Q: The target is the UPF0260 protein G3T16_19990 from Kineobactrum salinum: MPEWWEQPLETLTQTQWEALCDGCGRCCLQKLEDEDSGELYFTRVHCRYLDAQACRCTAYTQRTRLVPDCIELRADDTTAMDWLPATCAYRLRARGQPLPSWHPLRTGDAQSVHEAGISVRGRVISDEHVHPDSYDEHIISWVK

The starting design is a 66-residue minibinder: GPSRYLRPVMYLRFETPEGTYIGKVYKGYARRSEKTRREILEIYEKFKDNPGFQKYKPFVERLLAQ

Predicted structure:
Amino acid sequence: MPEWWEQPLETLTQTQWEALCDGCGRCCLQKLEDEDSGELYFTRVHCRYLDAQACRCTAYTQRTRLVPDCIELRADDTTAMDWLPATCAYRLRARGQPLPSWHPLRTGDAQSVHEAGISVRGRVISDEHVHPDSYDEHIISWVK
Amino acid sequence: GPSRYLRPVMYLRFETPEGTYIGKVYKGYARRSEKTRREILEIYEKFKDNPGFQKYKPFVERLLAQ
């Protein structure tokens, strides 16, 4: 039988939905848009509520109140899926693509996303320390 | 490489009578772009009275006041 994470997103329970997250922390990075082309660039500047070692939000239940632009993603948010990092499980599954071999659901190990070099662990700085006018100094190439 | 103007993104998600609105506005005028200011104003004028937009409204108004 197919694994539950291979089923359509709209059929997942809330518990399954939350378990789909690989724990990479990439969606919590500040982003810049090219005014002319619309291309998105990720920065190494993370939301101050992200625990950058654990790659978990420290204010998860309050995130939309504390960070109004934090995306509370739903299965039918097809436009918002395009704004997620290319390796994000929600984006991949919305597009019918398989989870990567390093995904914790496939490995049984929550650390596999970090060991594969995918997560933001150890590679980012808090937005408490960076003025938004300086985000362009922090553009990274390892998140797309 | 990026163009000469990069703008910090603020994602919007809220309910409207036509359904869930999902879009973008910007957290700043990093380069004081008139195009970016106009786009922010268009979003503001379209949604300023929408209940779901109110959580974004103070940020947008601060940008427009510059």
């Amino acid at each position: 039988m197919p694994e539950w994470w291979e089923q359509p997103l709209e059929t997942l329970t809330q518990t399954q939905w939350e378990a789909l997250c690989d724990g990479c922390g990439r969606c919590c990075l500040q982003k810049l848009e090219d005014e002319d082309s619309g291309e998105l660039y990720f920065t190494r500047v993370h939301c101050r509520y992200l625990d950058a070692q654990a790659c978990r939000c420290t204010a998860y239940t309050q995130r939309t109140r504390l960070v109004p632009d934090c995306i509370e993603l739903r299965a039918d948010d097809t436009t918002a899926m395009d704004w997620l990092p290319a390796t994000c499980a929600y984006r991949l599954r919305a597009r019918g693509q398989p989870l990567p071999s390093w995904h914790p659901l496939r490995t049984g190990d929550a650390q596999s996303v970090h060991e594969a070099g995918i997560s933001v662990r150890g590679r980012v700085i808090s937005d408490e320390h960076v003025h938004p006018d300086s985000y362009d100094e922090h553009i990274i190439s390892w998140v797309k | 490489g990026p163009s000469r103007y990069l703008r910090p993104v603020m994602y919007l998600r809220f309910e409207t009578p036509e359904g869930t609105y999902i879009g973008k506005v910007y957290k700043g005028y990093a380069r004081r772009s008139e195009k970016t200011r106009r786009e922010i104003l268009e979003i503001y004028e379209k949604f300023k009275d929408n209940p779901g937009f109110q959580k974004y409204k103070p940020f947008v108004e601060r940008l427009l006041a510059q």

Where do they meet?

A: The binder's first strand pairs with the target strand running from Lys31 to Asp34 and continues alongside Glu35. Target Glu33, Glu35, Asp69 and Asp77 supply negative charge, while Leu32, Tyr41, Ile71 and Trp83 offer nonpolar surface. Every structure here, and every gain, loss or tie in binding, is computed rather than measured.

Q: The first candidate changes the binder by Leu6→Ile and Ala30→Gly. Is its predicted binding better, worse or tied?

A: Worse. Ile6, in the first strand, touches target Leu32, Asp34 and Tyr41 just as leucine does, and loop position 30 has no stable contact either way. However, binder Arg7 loses its salt bridge to target Glu33. Isoleucine's branching or glycine's flexibility might unsettle the fit, but the two cannot be separated.

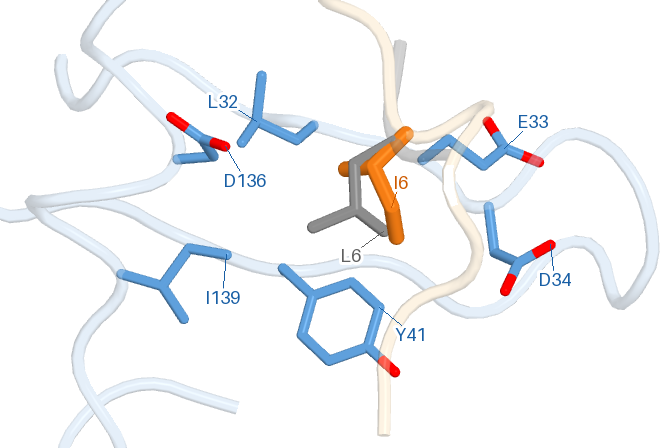
Leu6→Ile near target Leu32, Asp34 and Tyr41, with the old side chain gray, the new one orange and the target's residues blue. Dashes in these pictures mark polar contacts in a single prediction; some don't hold up in repeat predictions, and the text doesn't count them.

Q: Where do the predictions place Tyr5→His with Leu6→Thr, relative to the starting design?

A: Far behind, with no reliable binding arrangement. The original Tyr5 makes a backbone hydrogen bond with target Glu35, and Leu6 covers target Leu32 and Tyr41. Smaller, more polar threonine may cover that patch poorly, though histidine could also contribute.

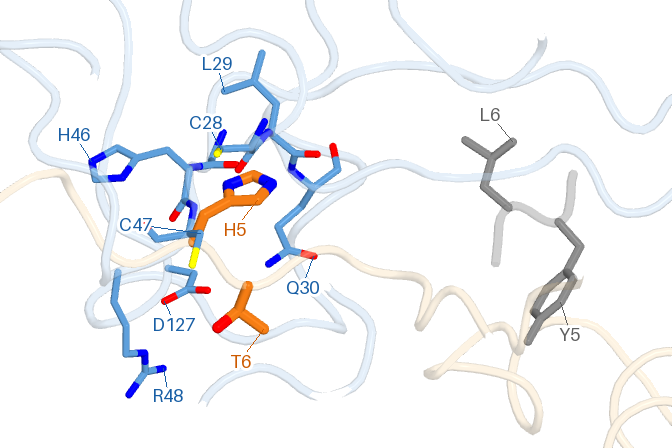
Tyr5→His and Leu6→Thr, laid onto the earlier design's pose, with target residues including Cys28, Leu29 and Gln30.

Q: Is the computed effect of Ser3→Glu with Tyr5→Arg on affinity positive, negative or null?

A: Positive. Both sit in the binder's opening loop. Glu3 gives up serine's hydrogen bonds to target Asp34. Arg5 keeps the backbone bond and packing with target Glu35 and adds a salt bridge to it. A positive charge plausibly suits this acidic loop, although neither change is tested alone. Both carry forward in the best design so far.

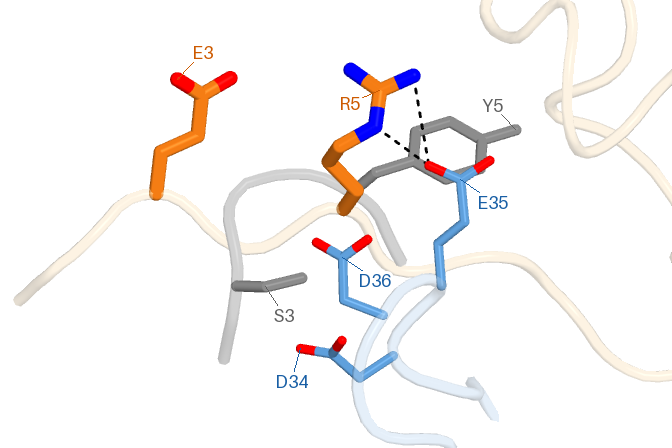
Ser3→Glu and Tyr5→Arg beside target Asp34, Glu35 and Asp36.

Q: Does adding Gly28→Pro make the binder less effective in the model?

A: No, more effective. This loop position hardly reaches the target: glycine grazes Asp133, and proline grazes His131 and Pro132. Nearby, though, binder Ala30 gains a backbone hydrogen bond to target Asp133. Proline restricts the backbone, so it may hold the loop in a useful shape. It joins Glu3 and Arg5 in the best design so far.

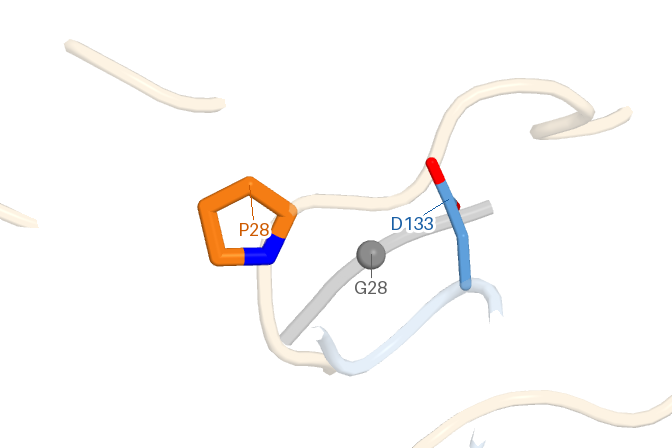
Gly28→Pro with target Asp133.

Q: Is predicted binding better after Ala30→Asn, or not?

A: Not better; it is much worse. Alanine's backbone bond to target Asp133 disappears, and asparagine finds no lasting replacement. Binder Val9 also loses its backbone pairing with target Lys31, suggesting that a disturbance in this loop spreads to the strand.

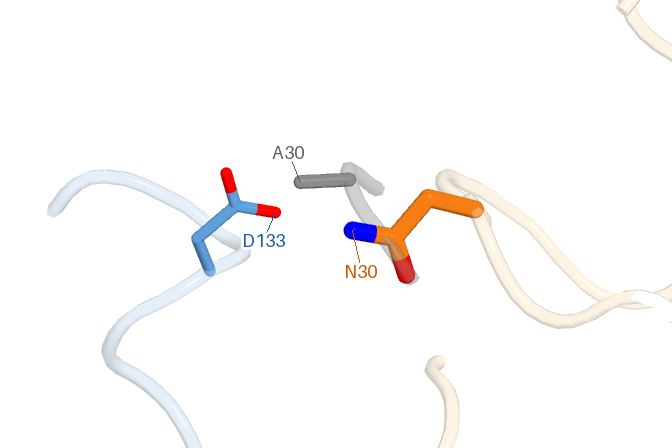
Ala30→Asn with target Asp133.

Q: True or false: Val9→Trp with Lys35→Tyr is expected to bind less tightly than the best design so far.

A: True, by a wide margin, and the model cannot place it with confidence. Val9 normally rests against target Lys31, Leu32 and Glu33, while Lys35, in the binder's first helix, hydrogen-bonds to the backbone of target Glu35. Tryptophan may crowd the paired strands, and tyrosine removes a positive charge near an acidic loop. Either could matter.

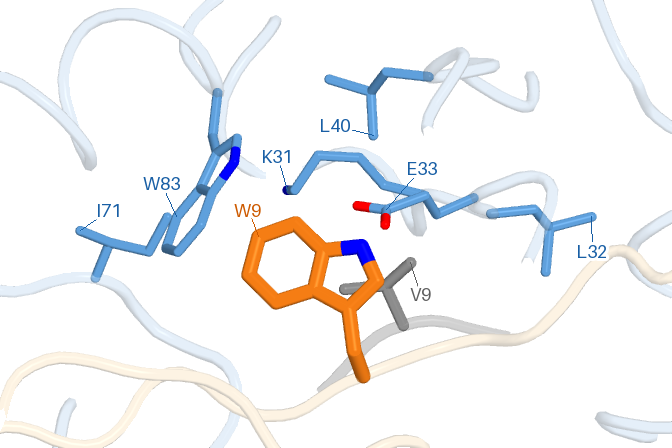
Val9→Trp amid target Lys31, Leu32, Glu33 and Leu40.

Q: How is Arg32→Lys predicted to compare: better, worse or tied?

A: Much worse. Neither side chain at this loop position holds a contact with the target, and the charge is unchanged, so the contacts leave the drop unexplained.

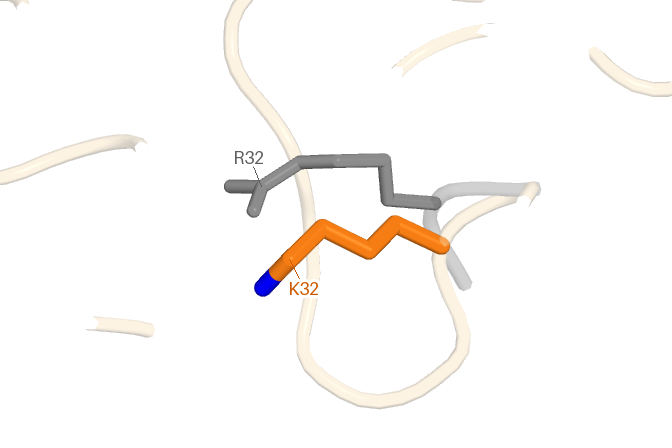
Arg32→Lys, with no target residue close enough to be drawn.

Q: Where does Arg7→Tyr with Tyr11→Asp stand in modelled binding?

A: Far behind the best design so far, without a dependable placement. In the first strand, Arg7 forms a salt bridge with target Glu33, and Tyr11 lies against target Lys31, Ile71 and Trp83. The pair removes that positive charge and puts a small acid by a largely nonpolar patch. Both seem costly, but their shares are unknown.

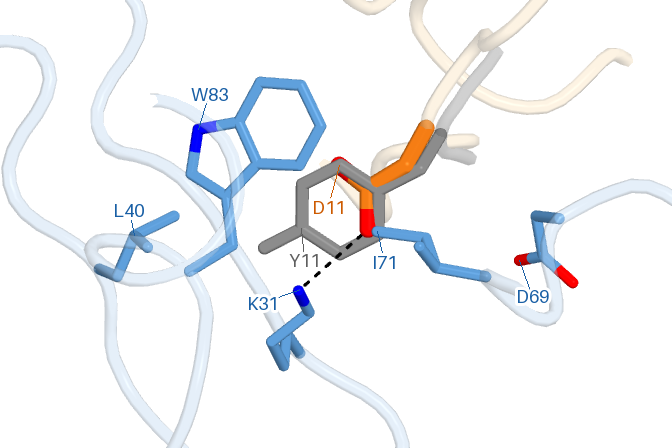
Tyr11→Asp near target Lys31, Ile71 and Trp83.

Q: What is the predicted effect of Gly23→Met with Tyr56→His on affinity?

A: Strongly negative. Gly23, in the second strand, only brushes target Trp83, and methionine makes no consistent contact. Position 56, in the second helix, skims target Pro68 before and after. Elsewhere, binder Val9 loses its packing with target Leu32, and binder Ile22 with target Asp77. Replacing glycine with a bulky residue might distort the binder's fold, but that is conjecture.

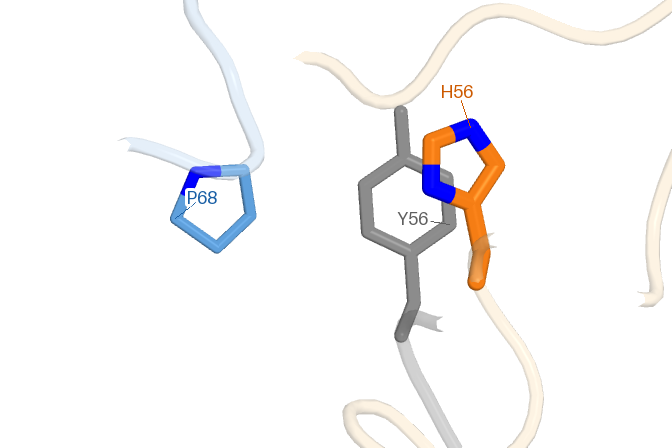
Tyr56→His beside target Pro68.

Q: Do Arg5→Lys and Arg7→Pro together make the binder less effective, as modelled?

A: Yes, far less. Backbone bonds to target Glu35 and Glu33 persist, but Lys5 lacks arginine's salt bridges to target Glu35 and Asp36, and Pro7 cannot form one with Glu33. Backbone pairing alone appears insufficient here, though the loss cannot be assigned to one change.

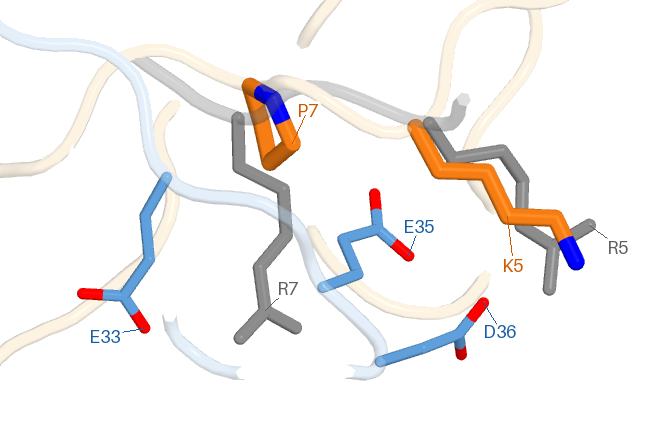
Arg5→Lys and Arg7→Pro along target Glu33, Glu35 and Asp36.

Q: Is binding expected to improve after Arg7→Gln with Tyr11→Glu?

A: No, it is much worse, and no trustworthy complex emerges. Glutamine can hydrogen-bond but lacks the charge that pairs Arg7 with target Glu33. Glutamate is longer than aspartate, yet still offers no ring to target Ile71 and Trp83. Again the two effects are entangled.

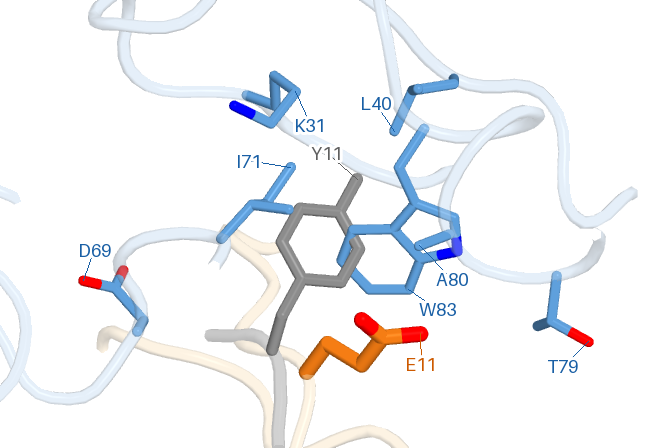
Tyr11→Glu near target Lys31, Ile71 and Trp83.

Q: True or false: Leu6→Tyr weakens predicted binding.

A: False; it is roughly equal. Tyrosine keeps leucine's contacts with target Leu32 and Tyr41, leaves Asp34, and reaches Asp136 and Ile139. There seems to be room for a ring here, but with no clear benefit, Leu6 stays.

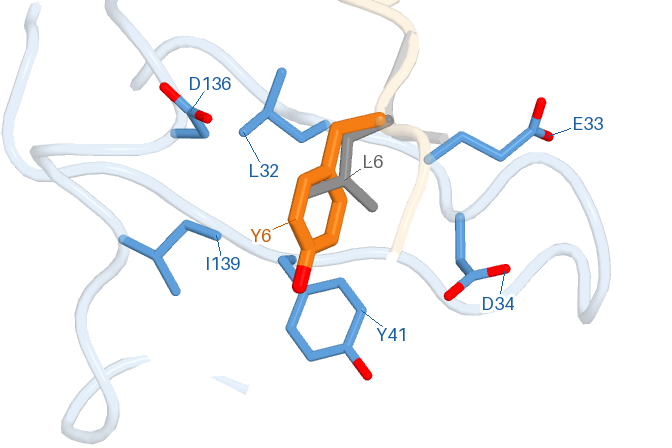
Leu6→Tyr among target Leu32, Tyr41, Asp136 and Ile139.

Q: Better, worse or tied: what is the prediction for Tyr29→Arg?

A: Much worse. Both residues sit in the loop at the fringe of target Asp133, and arginine makes no salt bridge despite its opposite charge. Binder Pro8 loses contact with target Pro132. The tyrosine may help shape the loop, but its own contacts say little about why.

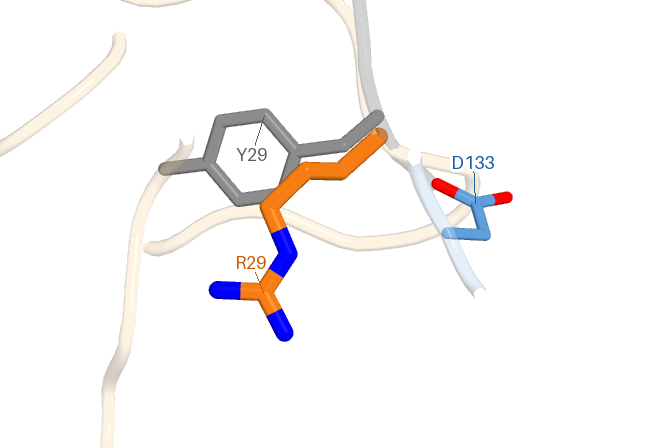
Tyr29→Arg with target Asp133.

Q: Where is Ser33→Asn predicted to stand against the best design so far?

A: Far behind. From its loop, serine hydrogen-bonds to target Glu35, and asparagine fails to maintain that contact. Binder Arg7 also shifts its salt bridge from target Glu33 to Glu35. The short hydroxyl side chain probably fits a geometry that the larger amide cannot.

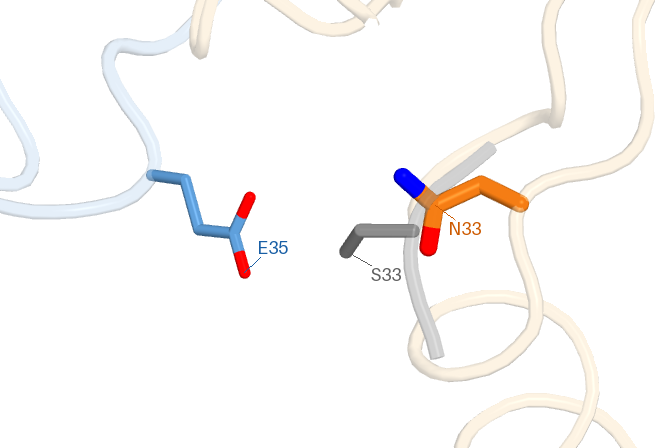
Ser33→Asn beside target Glu35.

Q: Is the computed effect of Val9→Asn positive, negative or null?

A: Strongly negative. Valine's backbone bond to target Lys31 is lost, and its packing against target Lys31, Leu32 and Glu33 gives way to glancing contacts. Asparagine is similar in size but polar and less suited to a strand, which likely loosens the pairing.

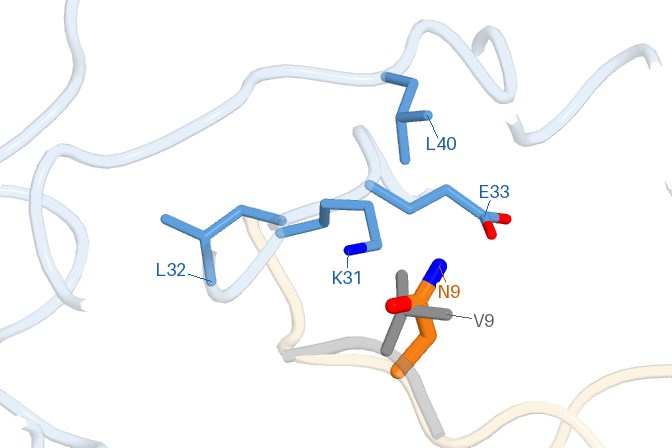
Val9→Asn near target Lys31, Leu32, Glu33 and Leu40.

Q: Would Val9→Tyr with Ile22→Met be expected to make the binder less effective?

A: Yes, much less. Tyr9 keeps valine's contacts and adds target Leu40. Met22, in the second strand, stays on target Ala80 and Trp83 but trades Asp77 for Thr79. Binder Pro8 loses target Pro132. Both changes remove a branched residue that favors strands, a possible cost, but the contacts give no clear cause.

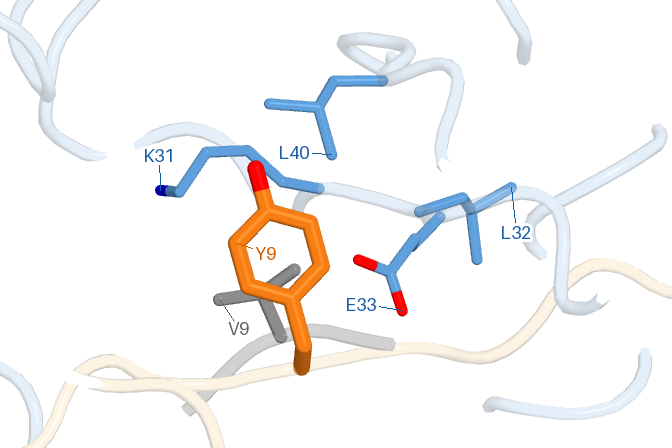
Val9→Tyr near target Lys31, Leu32, Glu33 and Leu40.

Q: Is modelled binding better after Met10→Gly with Arg13→Lys?

A: Not better; about the same. In the first strand, glycine gives up methionine's packing on target Pro68 and Asp69, while binder Tyr11 gains a backbone bond to Asp69. Lys13 keeps the salt bridge to target Asp77, bonds to the backbone of target Glu72, and no longer presses against the like-charged target Arg74. Gains and losses may cancel, and neither change is kept.

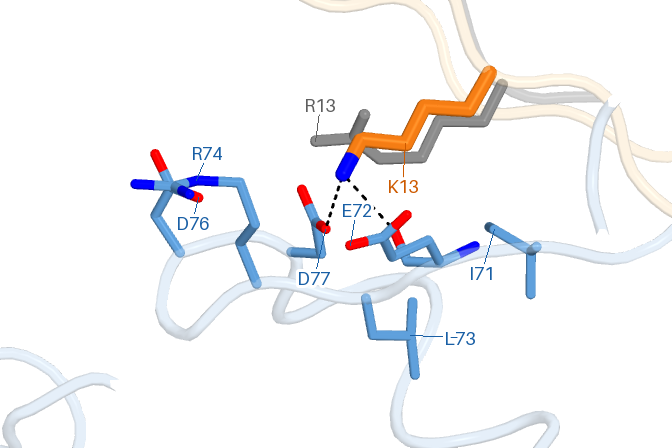
Arg13→Lys among target Ile71, Glu72, Arg74 and Asp77.

Q: True or false: Arg7→Ile is predicted to bind less tightly than the best design so far.

A: True, much less tightly, with no convincing bound position. This change isolates position 7, where arginine meets target Glu33 through both backbone and side chain. Isoleucine suits a strand but cannot form the salt bridge. The missing charge is a likely cause, consistent with the tyrosine, proline and glutamine candidates.

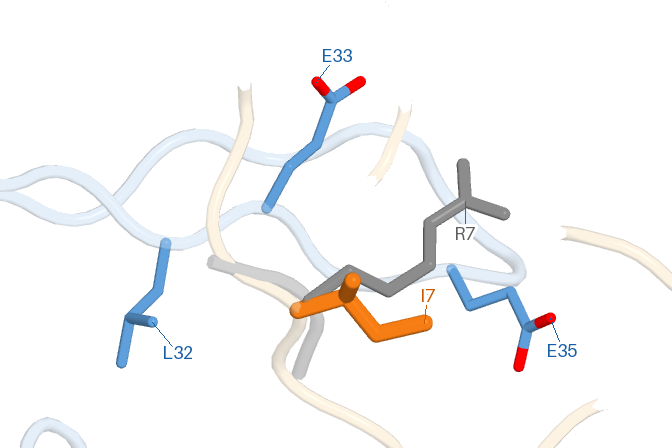
Arg7→Ile near target Leu32, Glu33 and Glu35.

Q: Which design comes out best overall?

A: The one carrying Ser3→Glu, Tyr5→Arg and Gly28→Pro, with a confidently modelled interface and far better predicted binding than the start: GPERRLRPVMYLRFETPEGTYIGKVYKPYARRSEKTRREILEIYEKFKDNPGFQKYKPFVERLLAQ

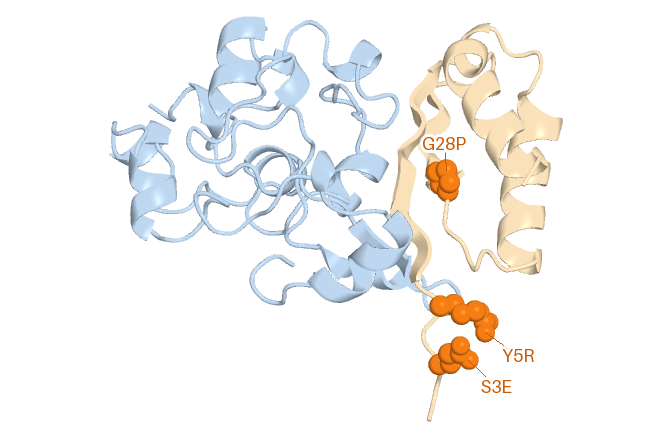
The whole final complex, with the target pale blue, the binder pale orange and the side chains that differ from the start as orange spheres.

Q: What does this target want from a binder?

A: The predictions favor a strand whose backbone pairs with target Lys31, Glu33 and Glu35, with positive side chains facing the acids. Binder Arg7 has the clearest support, and Arg5 is favored in combination with Glu3. Binder Lys24, Lys27 and Arg13 also form salt bridges, to target Glu33, Asp69 and Asp77 respectively.

For packing, they favor leucine or tyrosine at binder position 6 against target Leu32 and Tyr41, and compact, nonpolar valine at 9. Binder Tyr11 and Ile22 cover target Trp83, though neither is changed alone. In the binder's loop, they favor rigid Pro28, small Ala30 by target Asp133, and Ser33's hydroxyl for target Glu35.

They argue against an uncharged residue at 7 and asparagine at 9, 30 or 33. From paired changes only, they also disfavor large rings at 9 and acids at 11. Even Tyr29 and Arg32, with little or no target contact, are predicted to be best left in place.